The target is ribose-phosphate pyrophosphokinase: MFELTYKDSYHVERTLKYEDYEALMLALSGCVTLPDTLYVTSLTFNGKEVYQGLVGDLYRFLSDTEFLHQN

The starting nanobody, numbered sequentially along its chain, is: QVQLVESGGGLVQAGGSLRLSCAASGATVDDLLITWFRQAPGKEREFVAAVMPKSGFITYLPSVKGRFTISRDNAKNTVYLQMSSLKPEDTAVYYCGGRLRGSSGSPYDADYWGQGTQVTVSS

Backbone model:
Amino acid sequence: MFELTYKDSYHVERTLKYEDYEALMLALSGCVTLPDTLYVTSLTFNGKEVYQGLVGDLYRFLSDTEFLHQN
Amino acid sequence: QVQLVESGGGLVQAGGSLRLSCAASGATVDDLLITWFRQAPGKEREFVAAVMPKSGFITYLPSVKGRFTISRDNAKNTVYLQMSSLKPEDTAVYYCGGRLRGSSGSPYDADYWGQGTQVTVSS
């Protein structure tokens, strides 16, 4: 379970939930409308904070690192 | 002011090991996202490994996973990069970068930088 919290352009915190890594990556790679310049205030995996950075960097970071290697 | 100071670089034979240290002052390492970067001559700076503030979640560049280990010692306010099975392609200046917990910015950048420490791996 991933929980993505970000501040929108009106500085309101929003939270999105994804069941697994594939659901998260599909949302980030698709026609997701989140502006790249917004920042992620928190991304948790099963309650553990795992990312700090911009929305625009998240897909690349998750792709470039062995973030959720199944082993 | 947050300050980061690297140490532990040097010349080592291929297959050898080194431990780099990133000593922090001005903030606890528990409140910092600490990232190791490296830059080889003529190449762009490259993300190597990071440890998240508080949670301690660790992320690695795939090519170093299994060979490098990042760790955090809160008592010494220091983050380590243990490098093993070193290869000539690991030759670079290694930088410790930091960002405060909750700050915005790119995981491929930092707000605070150490001076860098040279690692040279000979064949």
């Amino acid at each position: 379970m991933f929980e993505l919290t970000y501040k929108d352009s009106y500085h309101v915190e929003r939270t999105l939930k994804y069941e697994d890594y594939e659901a998260l990556m599909l949302a980030l790679s698709g026609c997701v409308t989140l502006p790249d310049t917004l920042y992620v205030t928190s991304l948790t995996f099963n309650g553990k904070e795992v990312y700090q950075g911009l929305v625009g960097d998240l897909y690349r970071f998750l792709s470039d690192t062995e973030f959720l290697h199944q082993n | 002011q947050v300050q980061l100071v690297e140490s532990g670089g040097g010349l080592v034979q291929a297959g050898g090991s080194l431990r780099l240290s990133c000593a922090a002052s001005g903030a606890t390492v528990d409140d910092l996202l600490i990232t190791w970067f490296r830059q080889a001559p003529g190449k762009e700076r490259e993300f190597v490994a990071a440890v998240m503030p508080k949670s301690g979640f660790i992320t690695y560049l795939p090519s170093v996973k299994g060979r490098f280990t990042i760790s955090r010692d809160n008592a010494k306010n220091t983050v380590y990069l243990q490098m093993s099975s070193l290869k000539p392609e690991d030759t670079a200046v290694y930088y410790c970068g930091g960002r405060l917990r909750g700050s915005s910015g790119s995981p491929y950048d930092a707000d605070y930088w150490g001076q860098g420490t040279q690692v040279t791996v000979s064949s």

However plausible they seem, all structures and binding effects here are computed predictions, not measurements.

How does binding change when the nanobody's leucine 33 goes to isoleucine and tyrosine 108 to lysine? Leu33 in CDR1 grazes target Gln52, while Tyr108 in CDR3 rests against target Arg60 and Phe61 and hydrogen-bonds to Asp64 and the Phe61 backbone. Predicted binding erodes, so the starting design remains the reference. The mutant cannot be placed reliably; lysine may be a poor substitute for a ring that both packs and bonds.

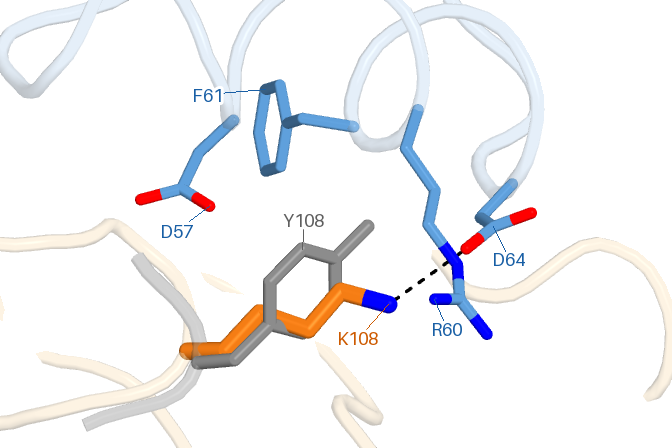
Tyrosine 108 (gray) to lysine (orange) is shown with target Asp57, Arg60, Phe61 and Asp64 (blue). In every panel, a dashed line is a polar contact in that particular model; only those that persist from model to model count as bonds in the text.

Is binding tighter, looser or the same with leucine 100 to isoleucine and tyrosine 108 to tryptophan? In CDR3, the Leu100 backbone bonds to target Gln52, and Tyr108 lies against the target's helix. Looser, by prediction. No dependable pose emerges, but tryptophan lacks the hydroxyl and isoleucine branches close to the backbone, so either could disturb the loop.

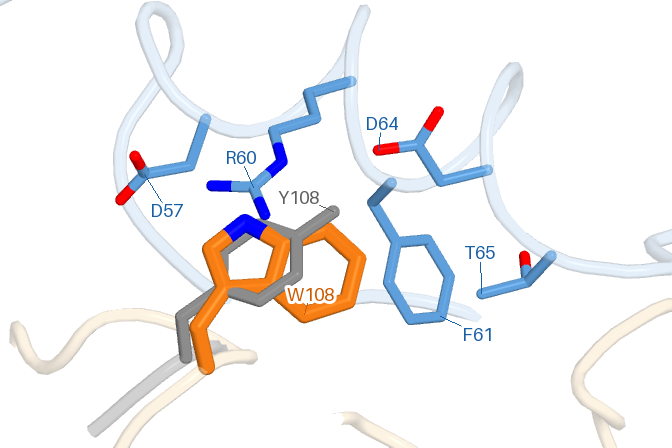
Tyrosine 108 to tryptophan appears beside target Arg60, Phe61 and Asp64.

How would you rate serine 55 to aspartate, paired with tyrosine 108 to lysine? Ser55 in CDR2 touches target Lys48 and Glu49 and bonds to the latter's backbone, while Tyr108 holds its helix contacts. Most likely harmful to predicted binding. The new contacts are uncertain, though an acid beside target Glu49 could add repulsion to the loss of the ring.

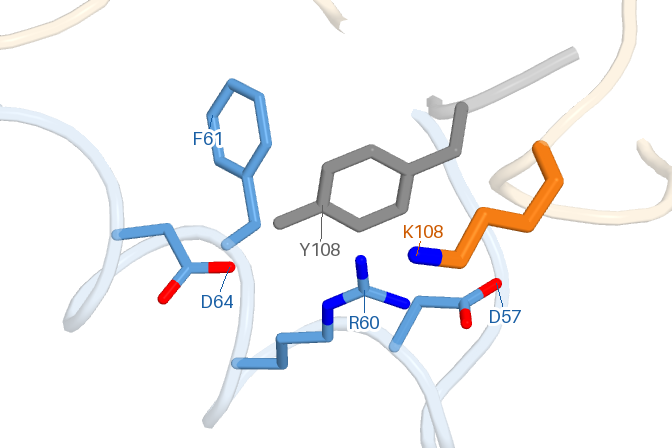
Tyrosine 108 to lysine is overlaid on the reference pose near target Arg60, Phe61 and Asp64.

Do isoleucine 34 to valine and proline 107 to isoleucine sacrifice binding strength? Ile34 in CDR1 makes no lasting contact, and Pro107 in CDR3 sits against target Tyr51, Asp57 and Phe61. No, computed strength improves, and this mutant becomes the reference. Ile107 keeps the two aromatic partners, which may suit its larger hydrophobic side chain, though an indirect effect of Val34 is possible. The binder's Ser103 shifts its bonding from target Gln52 to Tyr39, its Leu33 settles against target Gln52, and its Met52 leaves target Glu49.

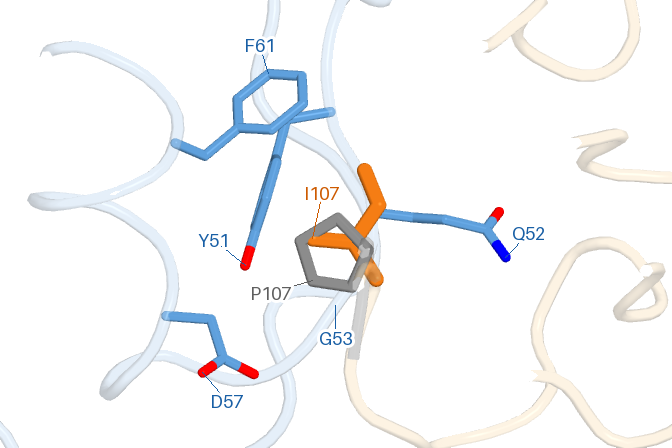
Proline 107 to isoleucine is shown among target Tyr51, Asp57 and Phe61.

Will a mutant with glycine 102 to valine and tyrosine 108 to phenylalanine bind worse? Gly102 in CDR3 brushes target Tyr39 and Gln52; Tyr108 now meets target Asp57, Arg60 and Phe61, still bonding to the Phe61 backbone. Yes, it is expected to bind worse. Its placement is unclear, but phenylalanine has no hydroxyl to offer, and valine may restrict the loop.

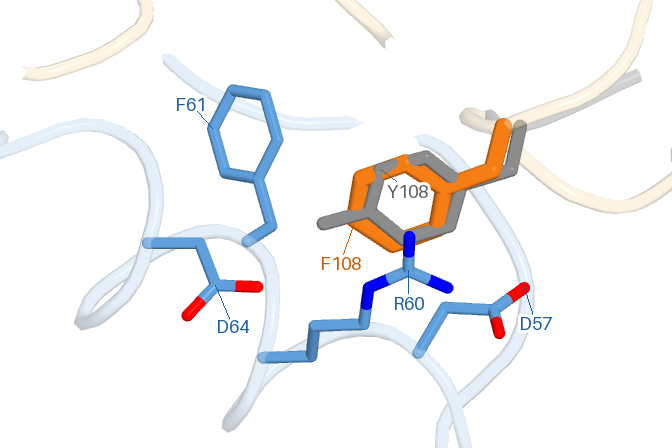
Tyrosine 108 to phenylalanine appears with target Asp57, Arg60 and Phe61.

What do arginine 101 to tyrosine and serine 103 to lysine do to binding? In CDR3, Arg101 forms a salt bridge with target Glu49, and the Ser103 backbone bonds to target Tyr39. They weaken modelled binding. Tyr101 only skims target Glu49 and Gln52, and Lys103 target Tyr39 and Gln52, so trading polar bonds for glancing contacts probably explains the decline.

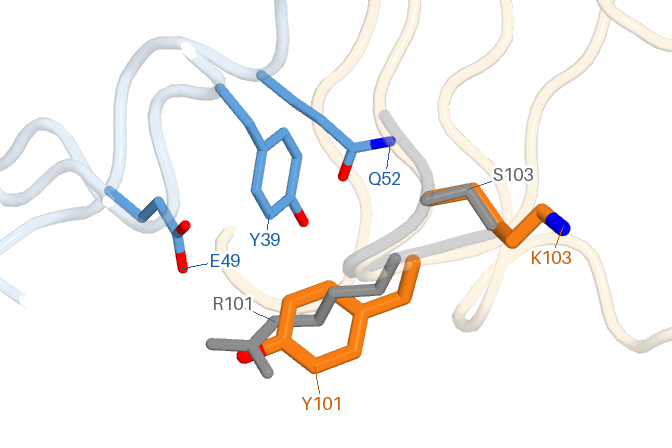
Arginine 101 to tyrosine and serine 103 to lysine are drawn with target Tyr39, Glu49 and Gln52.

What is your verdict on phenylalanine 57 to asparagine with serine 104 to methionine? Phe57 in CDR2 nestles among target Lys48, Val50, Phe67 and Asn71, and Ser104 in CDR3 leans on target Tyr39. Predicted binding is far looser. There is no trustworthy pose, but a small polar amide seems ill suited to covering the target's nonpolar Val50 and Phe67.

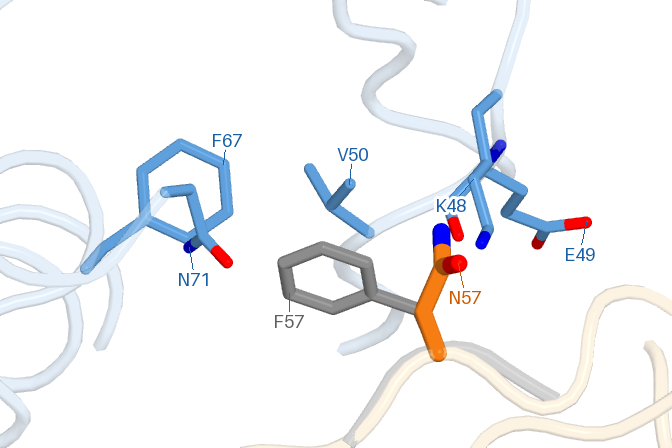
Phenylalanine 57 to asparagine is overlaid on the reference pose beside target Lys48, Val50 and Phe67.

Is isoleucine 58 to proline, together with serine 104 to glutamate, beneficial, harmful or neutral? Ile58 in CDR2 has no stable target contact, while Ser104 touches target Tyr39. Highly beneficial, the prediction says, and both mutations enter the reference. Glu104 stays against Tyr39 and reaches target Lys7 to form a salt bridge, a plausible source of the gain. Pro58 makes no steady contact but may shape CDR2, where Pro53 now meets target Gln52, a residue that loses its packing with binder Leu33 and its bond to binder Leu100.

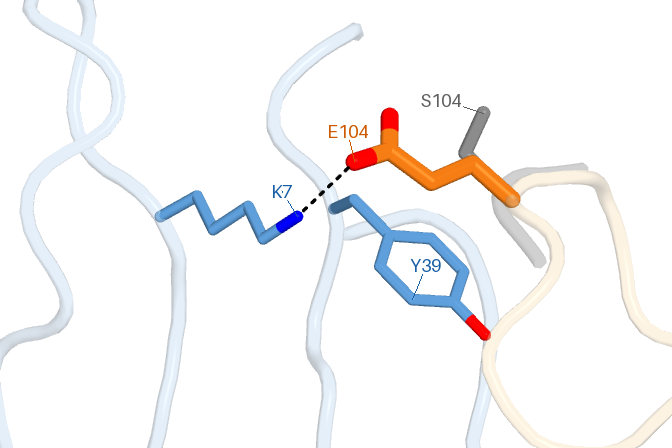
Serine 104 to glutamate is shown with target Lys7 and Tyr39.

Is strength given up with glycine 105 to arginine and tyrosine 108 to proline? Gly105 in CDR3 lightly touches target Tyr39, Gly53 and Leu54, and Tyr108 lies on target Asp57 and Arg60 while bonding to the Phe61 backbone. Yes, a great deal of predicted strength is lost. The mutant finds no convincing pose; arginine may crowd the turn, while proline removes the aromatic ring and constrains the backbone.

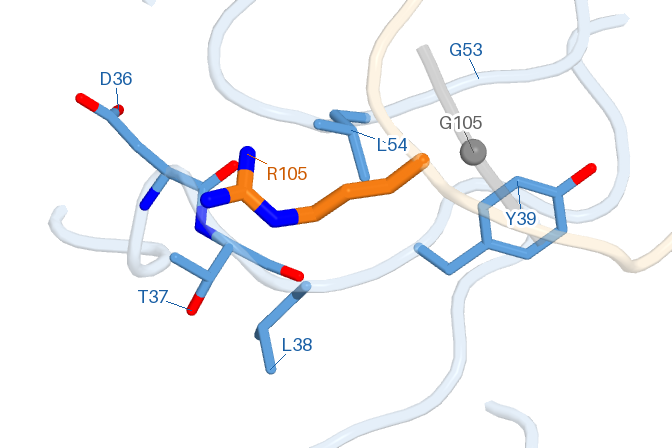
Glycine 105 to arginine is overlaid on the reference pose near target Tyr39, Gly53 and Leu54.

Will aspartate 31 to asparagine and aspartate 109 to serine make binding worse? Neither Asp31 in CDR1 nor Asp109 in CDR3 consistently touches the target. No, computed binding is better, and this becomes the reference. The new residues make no steady contacts either, so the contacts do not explain the result. Shedding negative charge might help near the target's several acidic residues.

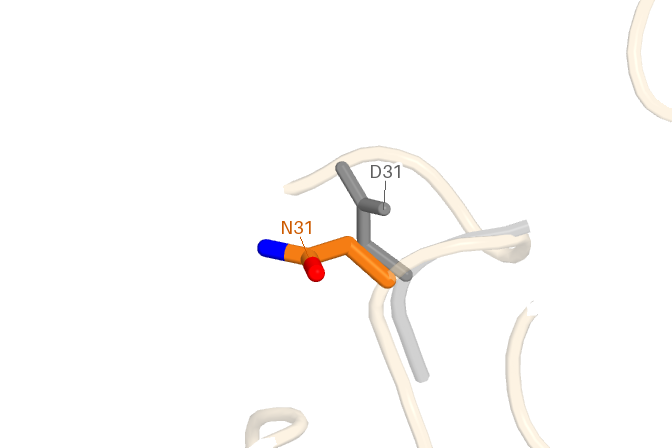
Aspartate 31 to asparagine is shown with no target residue close enough to draw.

How do phenylalanine 57 to serine and tyrosine 108 to tryptophan affect binding? Phe57 covers target Lys48, Val50, Thr65 and Phe67, and Tyr108 bonds to the target's Phe61 backbone. Predicted binding drops sharply. Ser57 gains a bond to the target's Glu49 backbone but abandons the packing, while Trp108 rests on target Asp57, Arg60 and Phe61 without the hydrogen bond. Added contacts from binder Leu33 and Phe47 apparently cannot compensate.

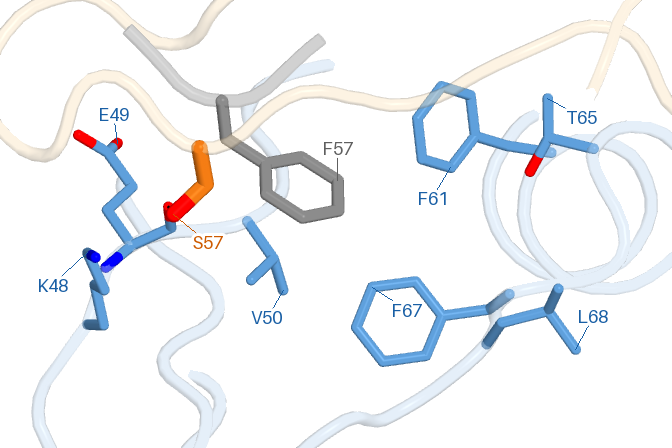
Phenylalanine 57 to serine appears with target Lys48, Glu49, Val50 and Phe67.

Do threonine 59 to phenylalanine and tyrosine 108 to lysine tighten binding, loosen it or leave it alone? Thr59 in CDR2 touches target Phe61, whose backbone bonds to the binder's Tyr108. Modelled binding is much looser. The pose is unresolved, but a bulky ring at 59 could crowd the helix just as lysine gives up tyrosine's hold on it.

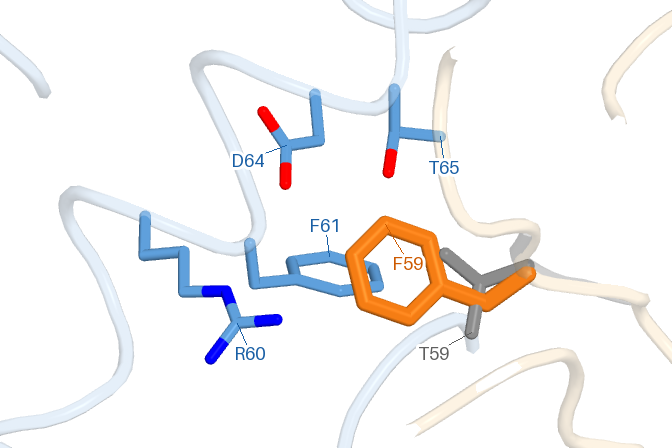
Threonine 59 to phenylalanine is overlaid on the reference pose by target Phe61, Asp64 and Thr65.

How does phenylalanine 57 to serine rate when paired with arginine 101 to phenylalanine? Phe57 sits on the target's Val50 and Phe67 patch, whereas Arg101 now only grazes target Gln52. Very harmful, as computed. No reliable contacts can be read, but a ring added in CDR3 presumably cannot replace the one removed from CDR2.

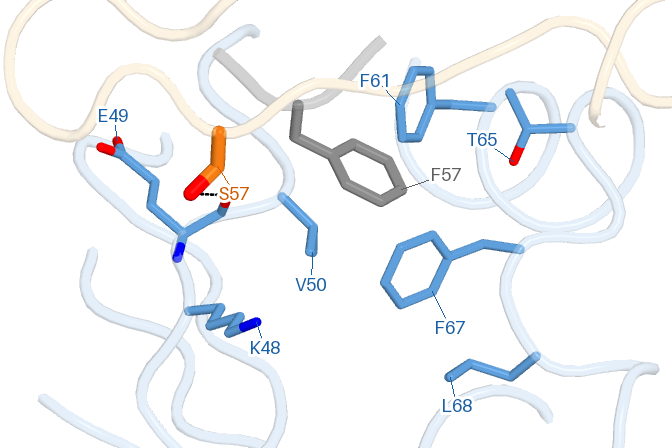
Phenylalanine 57 to serine is drawn against target Val50, Thr65 and Phe67.

Do glycine 102 to serine and tyrosine 108 to phenylalanine cost binding strength? Gly102 brushes target Gln52, and Tyr108 both packs against and bonds to the target's helix. Yes, the predicted cost is large. Phe108 lies on target Asp57, Arg60 and Phe61 but loses the hydrogen bond, suggesting that the hydroxyl matters. Ser102 has no lasting contact and may also distort the loop, as binder Ser106 leaves target Leu54.

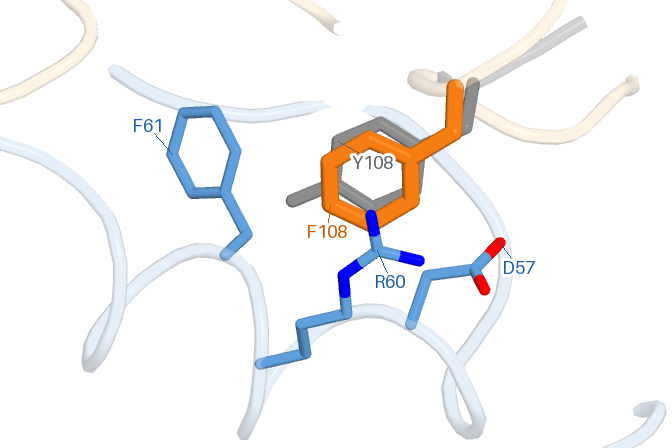
Tyrosine 108 to phenylalanine is shown beside target Asp57, Arg60 and Phe61.

Is a mutant carrying phenylalanine 57 to serine and arginine 101 to tyrosine going to bind worse? Phe57 spans target Lys48, Val50, Thr65 and Phe67, while Arg101 just reaches target Gln52. Yes, far worse by prediction. Its position on the target is uncertain, but uncovering the hydrophobic patch is again a likely cause.

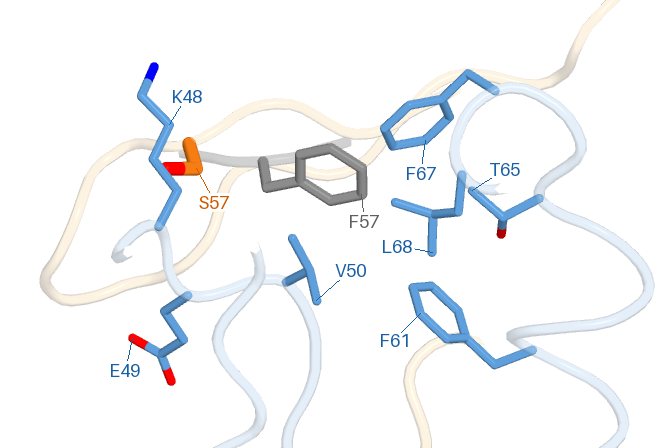
Phenylalanine 57 to serine appears among target Lys48, Val50, Thr65 and Phe67.

What happens to binding with glycine 105 to serine and isoleucine 107 to valine? Gly105 skims target Tyr39, Gly53 and Leu54, and Ile107 presses on target Tyr51 and Phe61. Computed binding erodes badly. Val107 keeps both aromatic partners and Ser105 still brushes target Tyr39 and Gly53, but binder Ser106 loses target Leu54 and several CDR2 contacts rearrange. These shifts hardly explain so large a drop; the turn may need glycine, or valine may fill the space less well.

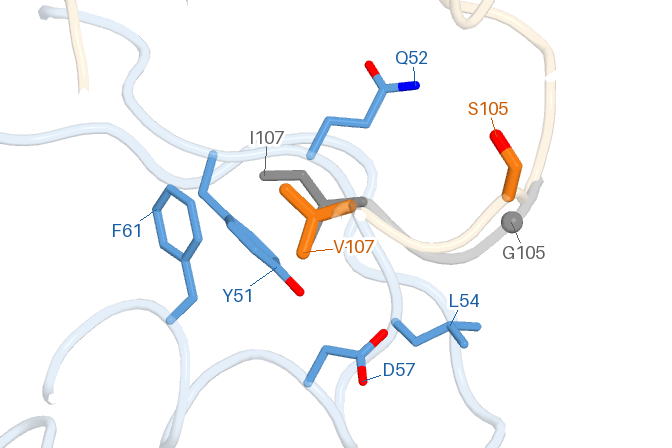
Glycine 105 to serine and isoleucine 107 to valine are drawn with target Tyr51, Leu54 and Phe61.

The best design overall carries aspartate 31 to asparagine, isoleucine 34 to valine, isoleucine 58 to proline, serine 104 to glutamate, proline 107 to isoleucine and aspartate 109 to serine. Its interface is modelled with confidence, and it is predicted to bind far better than the start.

Its sequence is: QVQLVESGGGLVQAGGSLRLSCAASGATVDNLLVTWFRQAPGKEREFVAAVMPKSGFPTYLPSVKGRFTISRDNAKNTVYLQMSSLKPEDTAVYYCGGRLRGSEGSIYSADYWGQGTQVTVSS

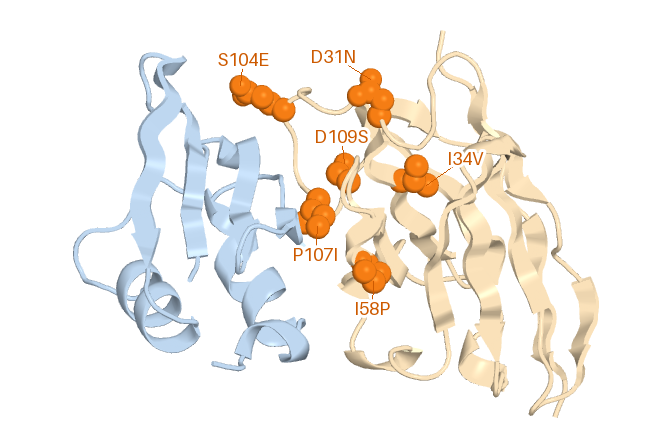
The whole complex shows the target in pale blue and the binder in pale orange, with the mutated side chains as orange spheres.

The predictions favor a binder that grips this target with CDR2 and CDR3. In CDR2, that means a hydrophobic ring at 57 over target Val50 and Phe67, flanked by small residues: Ser55 bonding to the target's Glu49 backbone and Thr59 against target Phe61. In CDR3, it means an acid at 104 to reach target Lys7, Ser106 bonding to target Asp57, isoleucine at 107 against target Tyr51 and Phe61, and tyrosine at 108 to both pack on the helix and bond to it. Away from the contacts, the favored design has Val34, Pro58 and neutral residues at 31 and 109.

The predictions disfavor small polar residues at 57, every replacement tried for Tyr108, and side chains added at Gly102 or Gly105. Because the mutations come in pairs, each preference for a single position is an inference, best supported at 57 and 108, where losses recur with different partner mutations.